Scientist: What surface does this 64-residue minibinder cover on its target, a bacterial NUDIX hydrolase?

The target sequence is: MAEAEFARPIVTVDIVLLTLHEGKLCVALLQRPAEPFAGVPALIGGYVHTDEDPDAEAVARRILRSKAGLEGIFFEQLRTFASARRDPRDWSVSIAYFALVPRGALEGSASLLELRPVEAAGKLPFDHNEIVDAALERLRGKGAYSTIPARLLPAVFTMSELQAVYETVMGERLDPSAFRRKINDLDLLEVVEGEKRQTERARRPTTLYRLKTPIAVFDRRL

The starting binder is: SEERRRRLRAELLALARRLIEKARRNGGMEEAFEFARSVIESTSDDADIVDLEIAIRYVRRLLR

Here is the predicted structure of the unmutated complex.
Amino acid sequence: MAEAEFARPIVTVDIVLLTLHEGKLCVALLQRPAEPFAGVPALIGGYVHTDEDPDAEAVARRILRSKAGLEGIFFEQLRTFASARRDPRDWSVSIAYFALVPRGALEGSASLLELRPVEAAGKLPFDHNEIVDAALERLRGKGAYSTIPARLLPAVFTMSELQAVYETVMGERLDPSAFRRKINDLDLLEVVEGEKRQTERARRPTTLYRLKTPIAVFDRRL
Amino acid sequence: SEERRRRLRAELLALARRLIEKARRNGGMEEAFEFARSVIESTSDDADIVDLEIAIRYVRRLLR
């Protein structure tokens, strides 16, 4: 066996960056600069740089910052996607993450990012469609038992905005009274003191909330 | 570094030209030809060093 031919796969981090856009859950894509698939939109991602990246999470942070202009947002590792045929150049590994961000956080940098509804993402390069599917499964599974979906909202929000996020993520309508009761029973939110939002249709300002903790997990389905 | 990037880019371009010559002489190498042509036409001055290393490794394998 030749020393120079020690098999080393291509190692990347790819990120399913999700946001709400026009009432739909959308994935952020970026055109690839080079072959294979030059000019085709793909998940934001990059290579592990072993001389500067201490671990996969650091790679993910670097990608979020450099490709999307994001810091301090929720992201979580999905799993690895690894095979001989997923990349035409060589055996490759993607250490995949998903991330959730409020739409407003993308406004300054979104000119290069393309947002597509996850239901209409189209054919993506490599195995990126499978990575998107895994992110949706994770978000929906954890979303039923956590406040993770709320990370699609700004830090301050109304009860109706929170409900709409869960309905969008889960793909089903929820009863407003039942939803409000479950949220109150779980004691997840605190009122934002001294602030109310006036809406065009409401006679009284709408109460604003924030999460008591960055993420909460519960024993019962919402 | 900038110096390392320049050296890798030069190596990649030289290898890509060799691959084009091989692909012109041999049938069944249409994807290799297209990859090599894309390298020559579009490798930027600020290309990611890891991408350059991967491309060099790939082109060398196709040249064997």

Colleague: It covers a patch of strands and loops, where the target's I10, Y47 and H49 lie among the charged R8, E35, R89 and D90. All structures and binding effects here are computed rather than measured, so experiments might show something different.

Scientist: The first trial is R61W. The binder's R61, in helix 3, hydrogen-bonds to the target's R89 backbone and forms a salt bridge with its D90. Is binding preserved?

Colleague: No, predicted binding is greatly reduced, and the variant has no reliable placement on the target. Tryptophan probably cannot stand in for a flexible, positive side chain here.

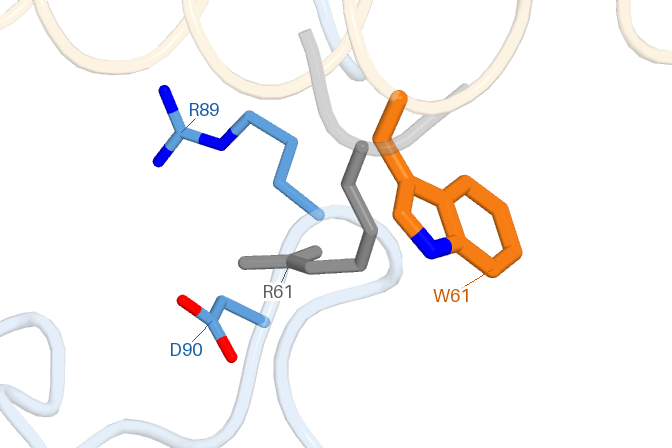
R61W beside target R89 and D90, with the old side chain gray, the new one orange and target residues blue. Dashes in these pictures mark polar contacts in a single prediction; the text goes by what most predictions agree on, which may be fewer bonds.

Scientist: Also in helix 3, V50 rests against target Y47 and H49, while R57 hydrogen-bonds to the target's R8 backbone and pairs with its D90. Does V50E+R57A reduce affinity?

Colleague: Yes, predicted affinity falls sharply, with no convincing bound arrangement. Either the added charge at a packing position or the missing arginine could be responsible.

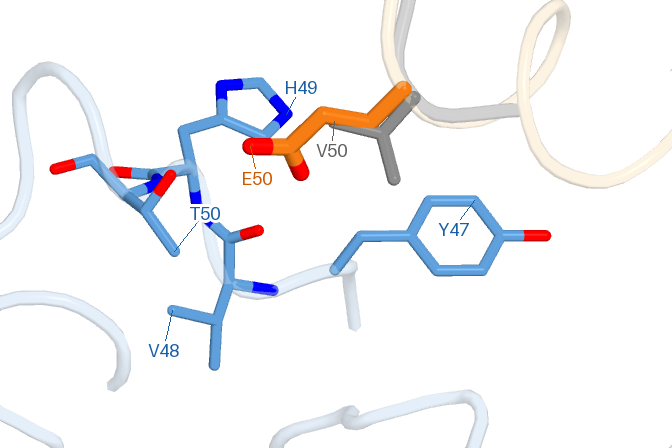
V50E, laid onto the earlier design's pose, near target Y47, V48 and H49.

Scientist: Besides making those bonds, the binder's R57 sits near the like charge of target R8. How would R57L alone change the interaction?

Colleague: It would be expected to weaken it greatly. No dependable complex emerges, which suggests that arginine's polar bonds outweigh any repulsion.

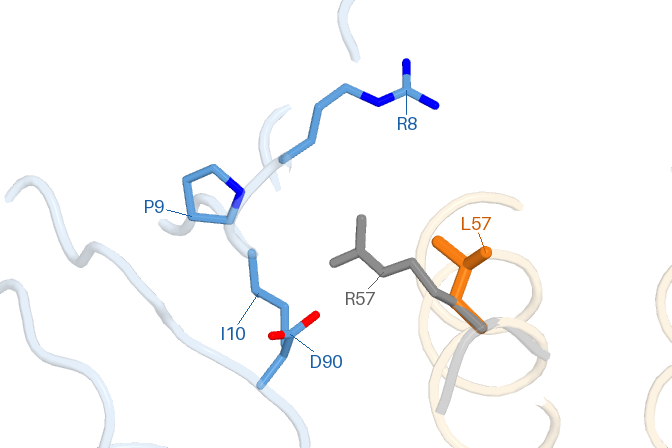
R57L, laid onto the earlier design's pose, near target R8 and D90.

Scientist: In helix 3, I54 nestles against target I10, Y47 and R89, and R61 holds the target's R89 and D90. Is binding preserved in I54Y+R61E?

Colleague: No, it's predicted to be much reduced, and the binder's position is uncertain. Glutamate may repel target D90 and tyrosine may crowd its neighbours, but their effects aren't separated.

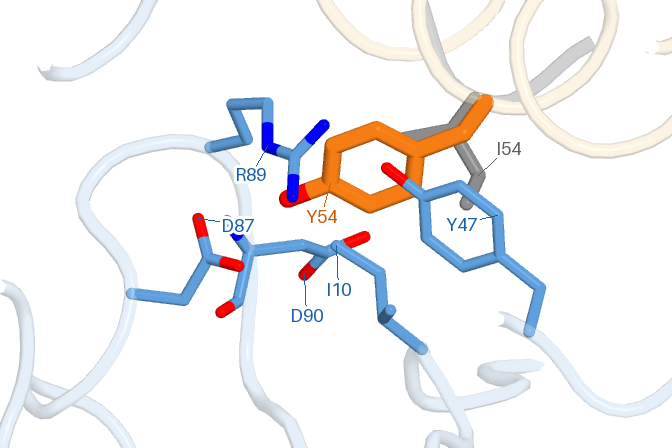
I54Y, laid onto the earlier design's pose, among target I10, Y47 and R89.

Scientist: D51, in helix 3, touches and hydrogen-bonds to target Y47, and forms a salt bridge with target R89. Does D51E reduce affinity?

Colleague: No, predicted affinity increases greatly, and this variant replaces the start as the running best. E51 keeps the packing and salt bridge, though not the hydrogen bond. Those contacts don't explain the gain; perhaps the extra methylene lets the acid reach target R89 with less strain.

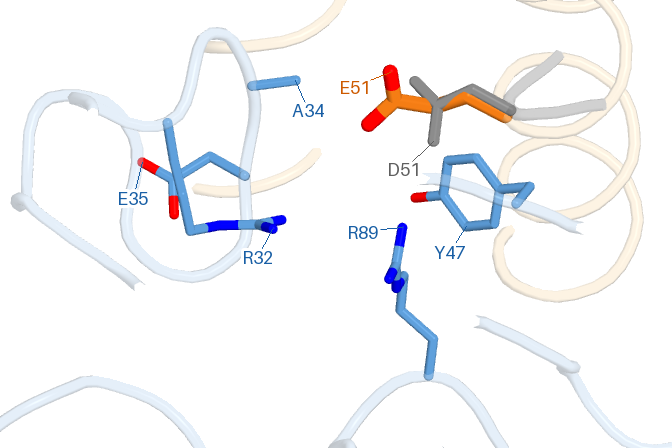
D51E with target R32, Y47 and R89.

Scientist: With E51 carried forward, how would I54Y alone change the interaction, given isoleucine's fit against target I10, Y47 and R89?

Colleague: It would weaken it, according to the prediction. Y54 still meets target I10 and Y47 and hydrogen-bonds to the target backbone at P9 and V11. But it no longer touches target R89, and the binder's E51 loses its salt bridge there. The new bonds apparently don't repay that disruption.

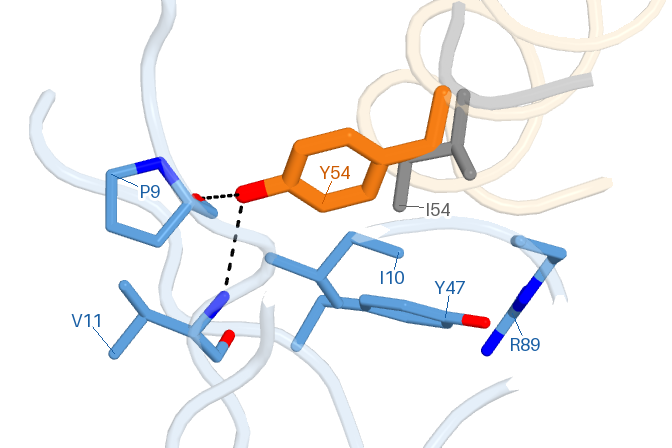
I54Y with target P9, I10, V11, Y47 and R89.

Scientist: S38, in helix 2, lies against target E35, and I54 against target I10, Y47 and R89. Is binding preserved in S38R+I54M?

Colleague: No, modelled binding is far poorer, with no trustworthy pose. Arginine may be too bulky despite its attractive charge, or methionine may fit less snugly than isoleucine.

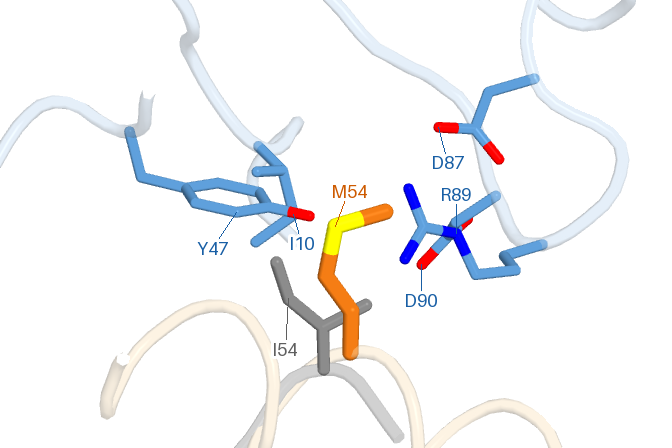
I54M among target I10, Y47 and R89.

Scientist: F35, in helix 2, contacts target E35, while E51 leans on target Y47 and pairs with target R89. Does F35Y+E51A reduce affinity?

Colleague: Yes, computed affinity decreases. Y35 and A51 both keep the packing, but alanine cannot form the salt bridge. That loss is the likelier cause, although it isn't isolated.

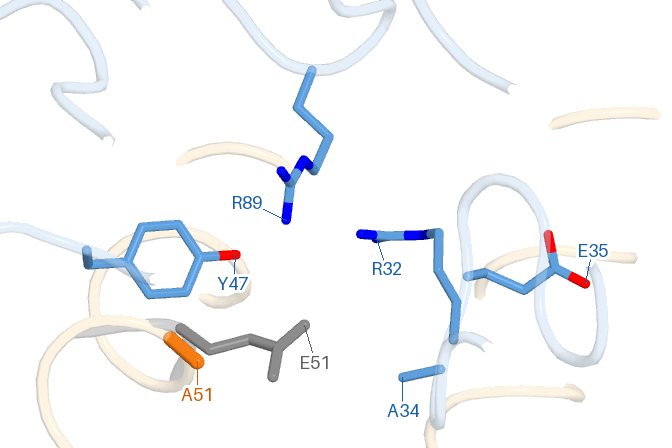
E51A with target R32, Y47 and R89.

Scientist: The binder's loop residue D48 hydrogen-bonds to target H49, and I54 sits on target I10, Y47 and R89. How would D48E+I54V change the interaction?

Colleague: It's predicted to weaken it. Both new residues keep those partners, but the binder's V50 loses contact with target H49. A longer acid or a smaller hydrophobic side chain might shift how the helix sits.

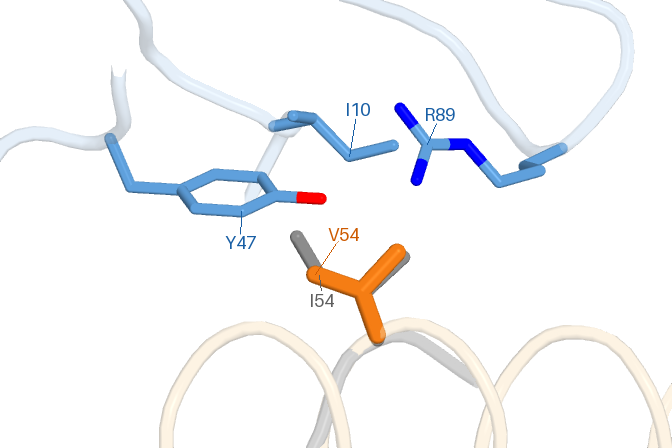
I54V against target I10, Y47 and R89.

Scientist: E51 and I54 both engage target Y47 and R89, with I54 also reaching target I10. Is binding preserved in E51D+I54T?

Colleague: No, predicted binding drops steeply, leaving no clear placement. Aspartate is already the much poorer option at binder position 51, and threonine may add a penalty by putting a hydroxyl into hydrophobic packing.

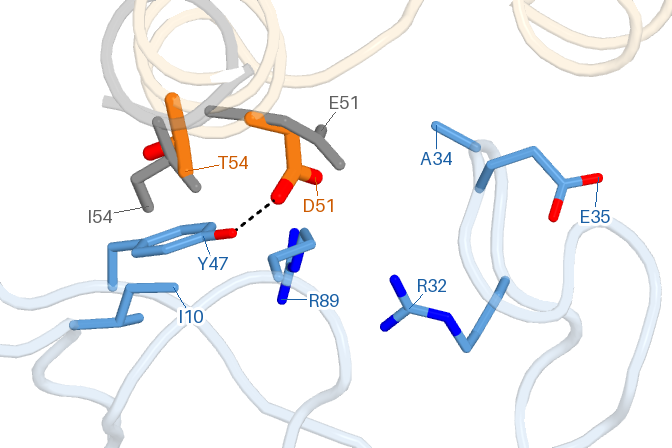
E51D+I54T with target I10, R32, Y47 and R89.

Scientist: Does R61L reduce affinity, given arginine's bonds to the target's R89 backbone and D90?

Colleague: Yes, affinity is expected to decrease. L61 makes no lasting contact with the target, presumably because its side chain offers neither a charge nor a hydrogen-bond donor.

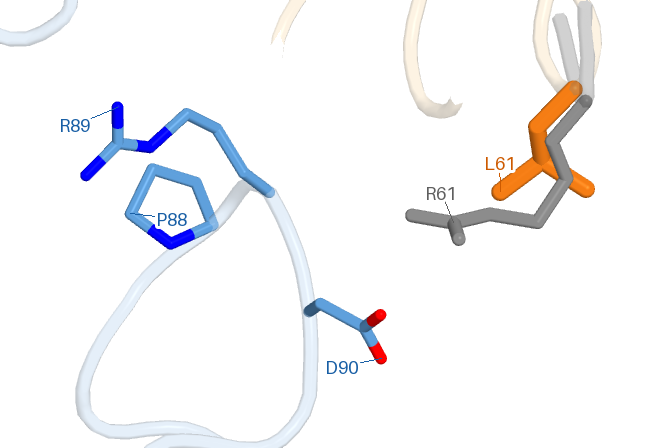
R61L near target P88, R89 and D90.

Scientist: E51 pairs with target R89, and R61 with target D90. How would E51W+R61D change the interaction?

Colleague: It would weaken it severely in the prediction, which gives no credible bound structure. Neither replacement can keep its salt bridge, and tryptophan's bulk or aspartate's repulsion of target D90 could add to the cost.

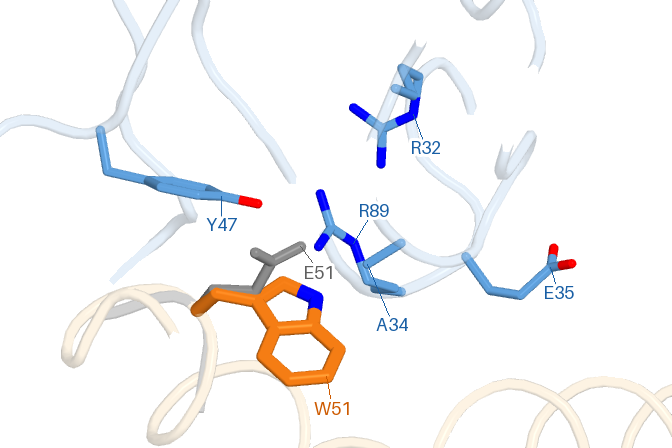
E51W, laid onto the earlier design's pose, near target R32, Y47 and R89.

Scientist: R57 links the target's R8 backbone and D90. Is binding preserved in R57H?

Colleague: No, it's predicted to be reduced. H57 only grazes target D90 and loses the backbone bond. Histidine is probably too short, and too seldom charged, to do arginine's job.

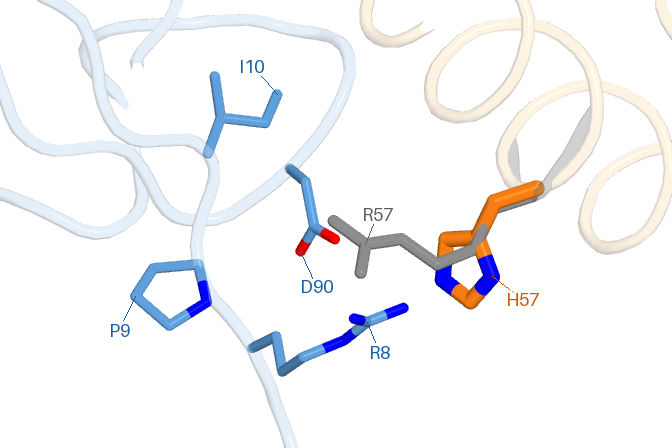
R57H near target R8 and D90.

Scientist: Does E51A+R61K reduce affinity? Here E51 contacts target Y47 and R89, and R61 bonds to target R89 and D90.

Colleague: Yes, modelled affinity decreases. A51 still touches target Y47 and K61 keeps the backbone hydrogen bond, but neither forms a salt bridge. Either loss could contribute.

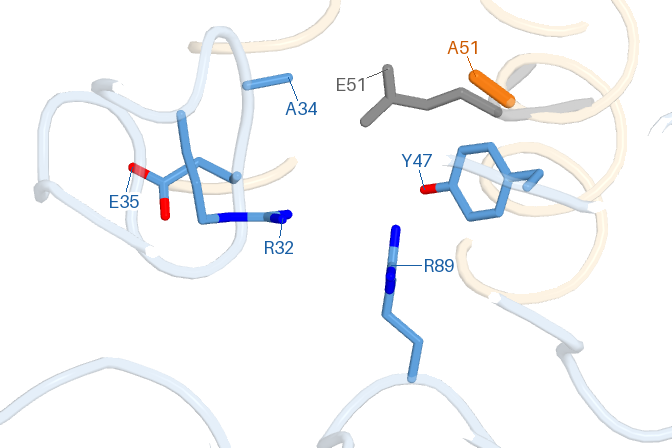
E51A beside target R32, Y47 and R89.

Scientist: V50 lies against target Y47 and H49. How would V50T change the interaction?

Colleague: It would be expected to weaken it. T50 keeps target Y47 but loses H49, and the binder's E51 loses its salt bridge to target R89. Threonine is about valine's size, so its polarity is the likely problem.

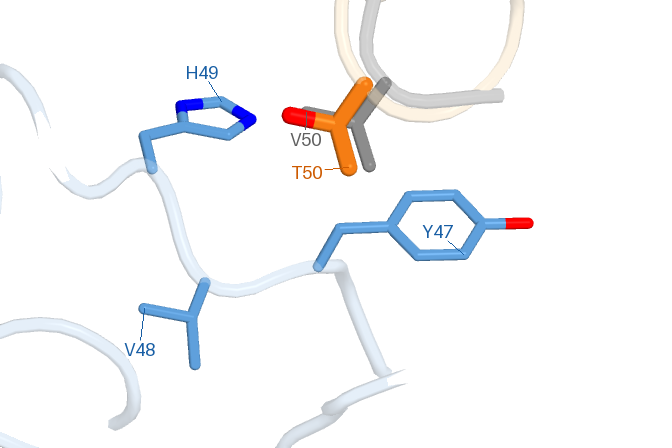
V50T with target Y47, V48 and H49.

Scientist: I20, in helix 1, has no persistent target contact, while R61 bonds to the target's R89 backbone and D90. Is binding preserved in I20Y+R61K?

Colleague: Yes, it's essentially preserved in the prediction, and the running best stays as it is. Y20 doesn't engage the target, and K61 keeps the backbone bond without the salt bridge. Lysine thus seems tolerable, which points toward E51A as the liability in E51A+R61K.

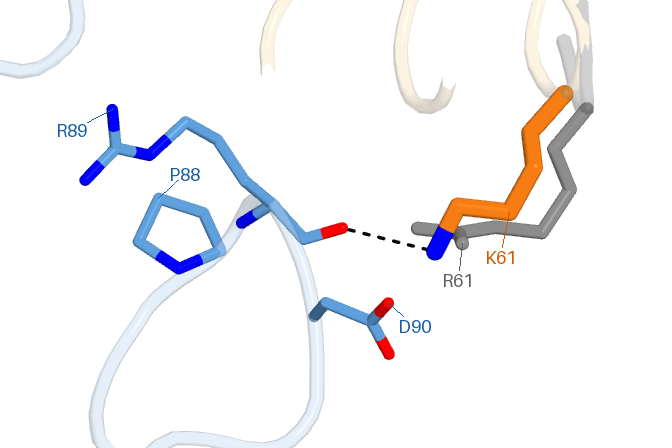
R61K near target P88, R89 and D90.

Scientist: R9, in helix 1, makes no regular contact with the target, and S38 rests on target E35. Does R9K+S38G reduce affinity?

Colleague: No, predicted affinity increases, and both replacements join the running best. K9 stays out of the interface and G38 just brushes target E35. Elsewhere, the binder's E51 now meets target A34, and its Y58 meets target P88. Removing the serine side chain may let the binder settle closer, though neither replacement can be credited alone.

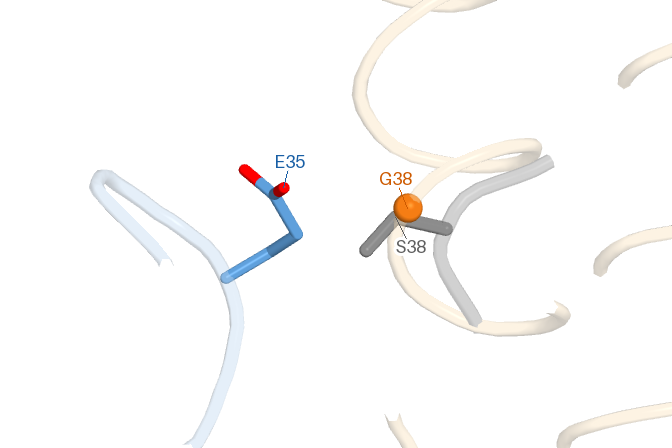
S38G beside target E35.

Scientist: S42, in helix 2, skims target P33, A34, E35 and A38, while A55, in helix 3, has no stable target contact. How would S42T+A55N change the interaction?

Colleague: It's predicted to strengthen it, so both are carried forward. T42 rests against target A38, N55 hydrogen-bonds to the target's E35 backbone and R89, and the binder's V39 gains contact with target E35. The added methyl and the new amide may both help, but their shares are unknown.

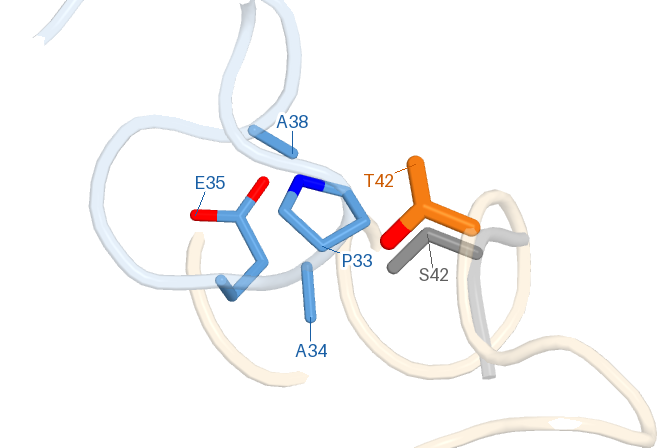
S42T with target P33, A34, E35 and A38.

Scientist: Which design is best overall?

Colleague: The one carrying R9K+S38G+S42T+D51E+A55N. It is predicted to bind far better than the start, with a confidently modelled interface.

Its sequence is: SEERRRRLKAELLALARRLIEKARRNGGMEEAFEFARGVIETTSDDADIVELEINIRYVRRLLR

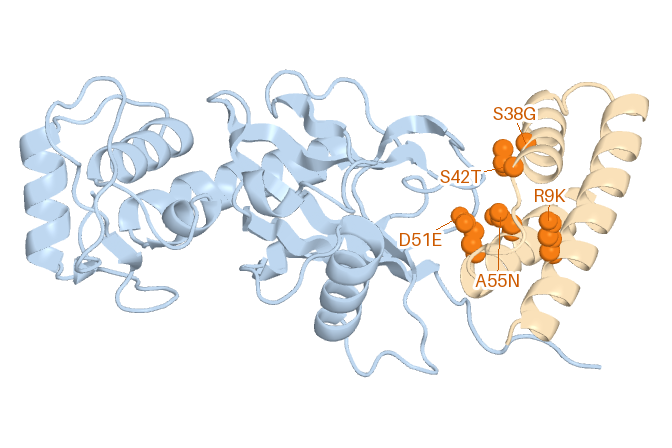
The whole final complex, with the target pale blue, the binder pale orange and side chains that differ from the start as orange spheres.

Scientist: So what does this target want from a binder?

Colleague: The predictions favor an interface carried mainly by the binder's helix 3. Position 51 wants glutamate, which in the final design forms salt bridges with target R32 and R89 and a hydrogen bond with target Y47. Beside it, the branched hydrophobic V50 and I54 suit the surface around target Y47. Position 57 favors arginine, reaching the target's R8 backbone and D90. Position 61 favors a long, positive hydrogen-bond donor for the target's R89 backbone: arginine, or apparently lysine.

Around that core, the binder's D48 bonds to target H49, its Y58 covers target P88 and R89, and its F35 and V39 meet target E35. Glycine at binder position 38, threonine at 42 and asparagine at 55 are favored along the target's loop around E35, though each is supported only as part of a paired replacement.

In the binder, the predictions argue against aspartate at 51, threonine at 50, tyrosine at 54, leucine or histidine at 57, and hydrophobic residues at 61. Less directly, the paired trials also warn against acids at 61, removing the charge at 51, and trading I54 for methionine, valine or threonine.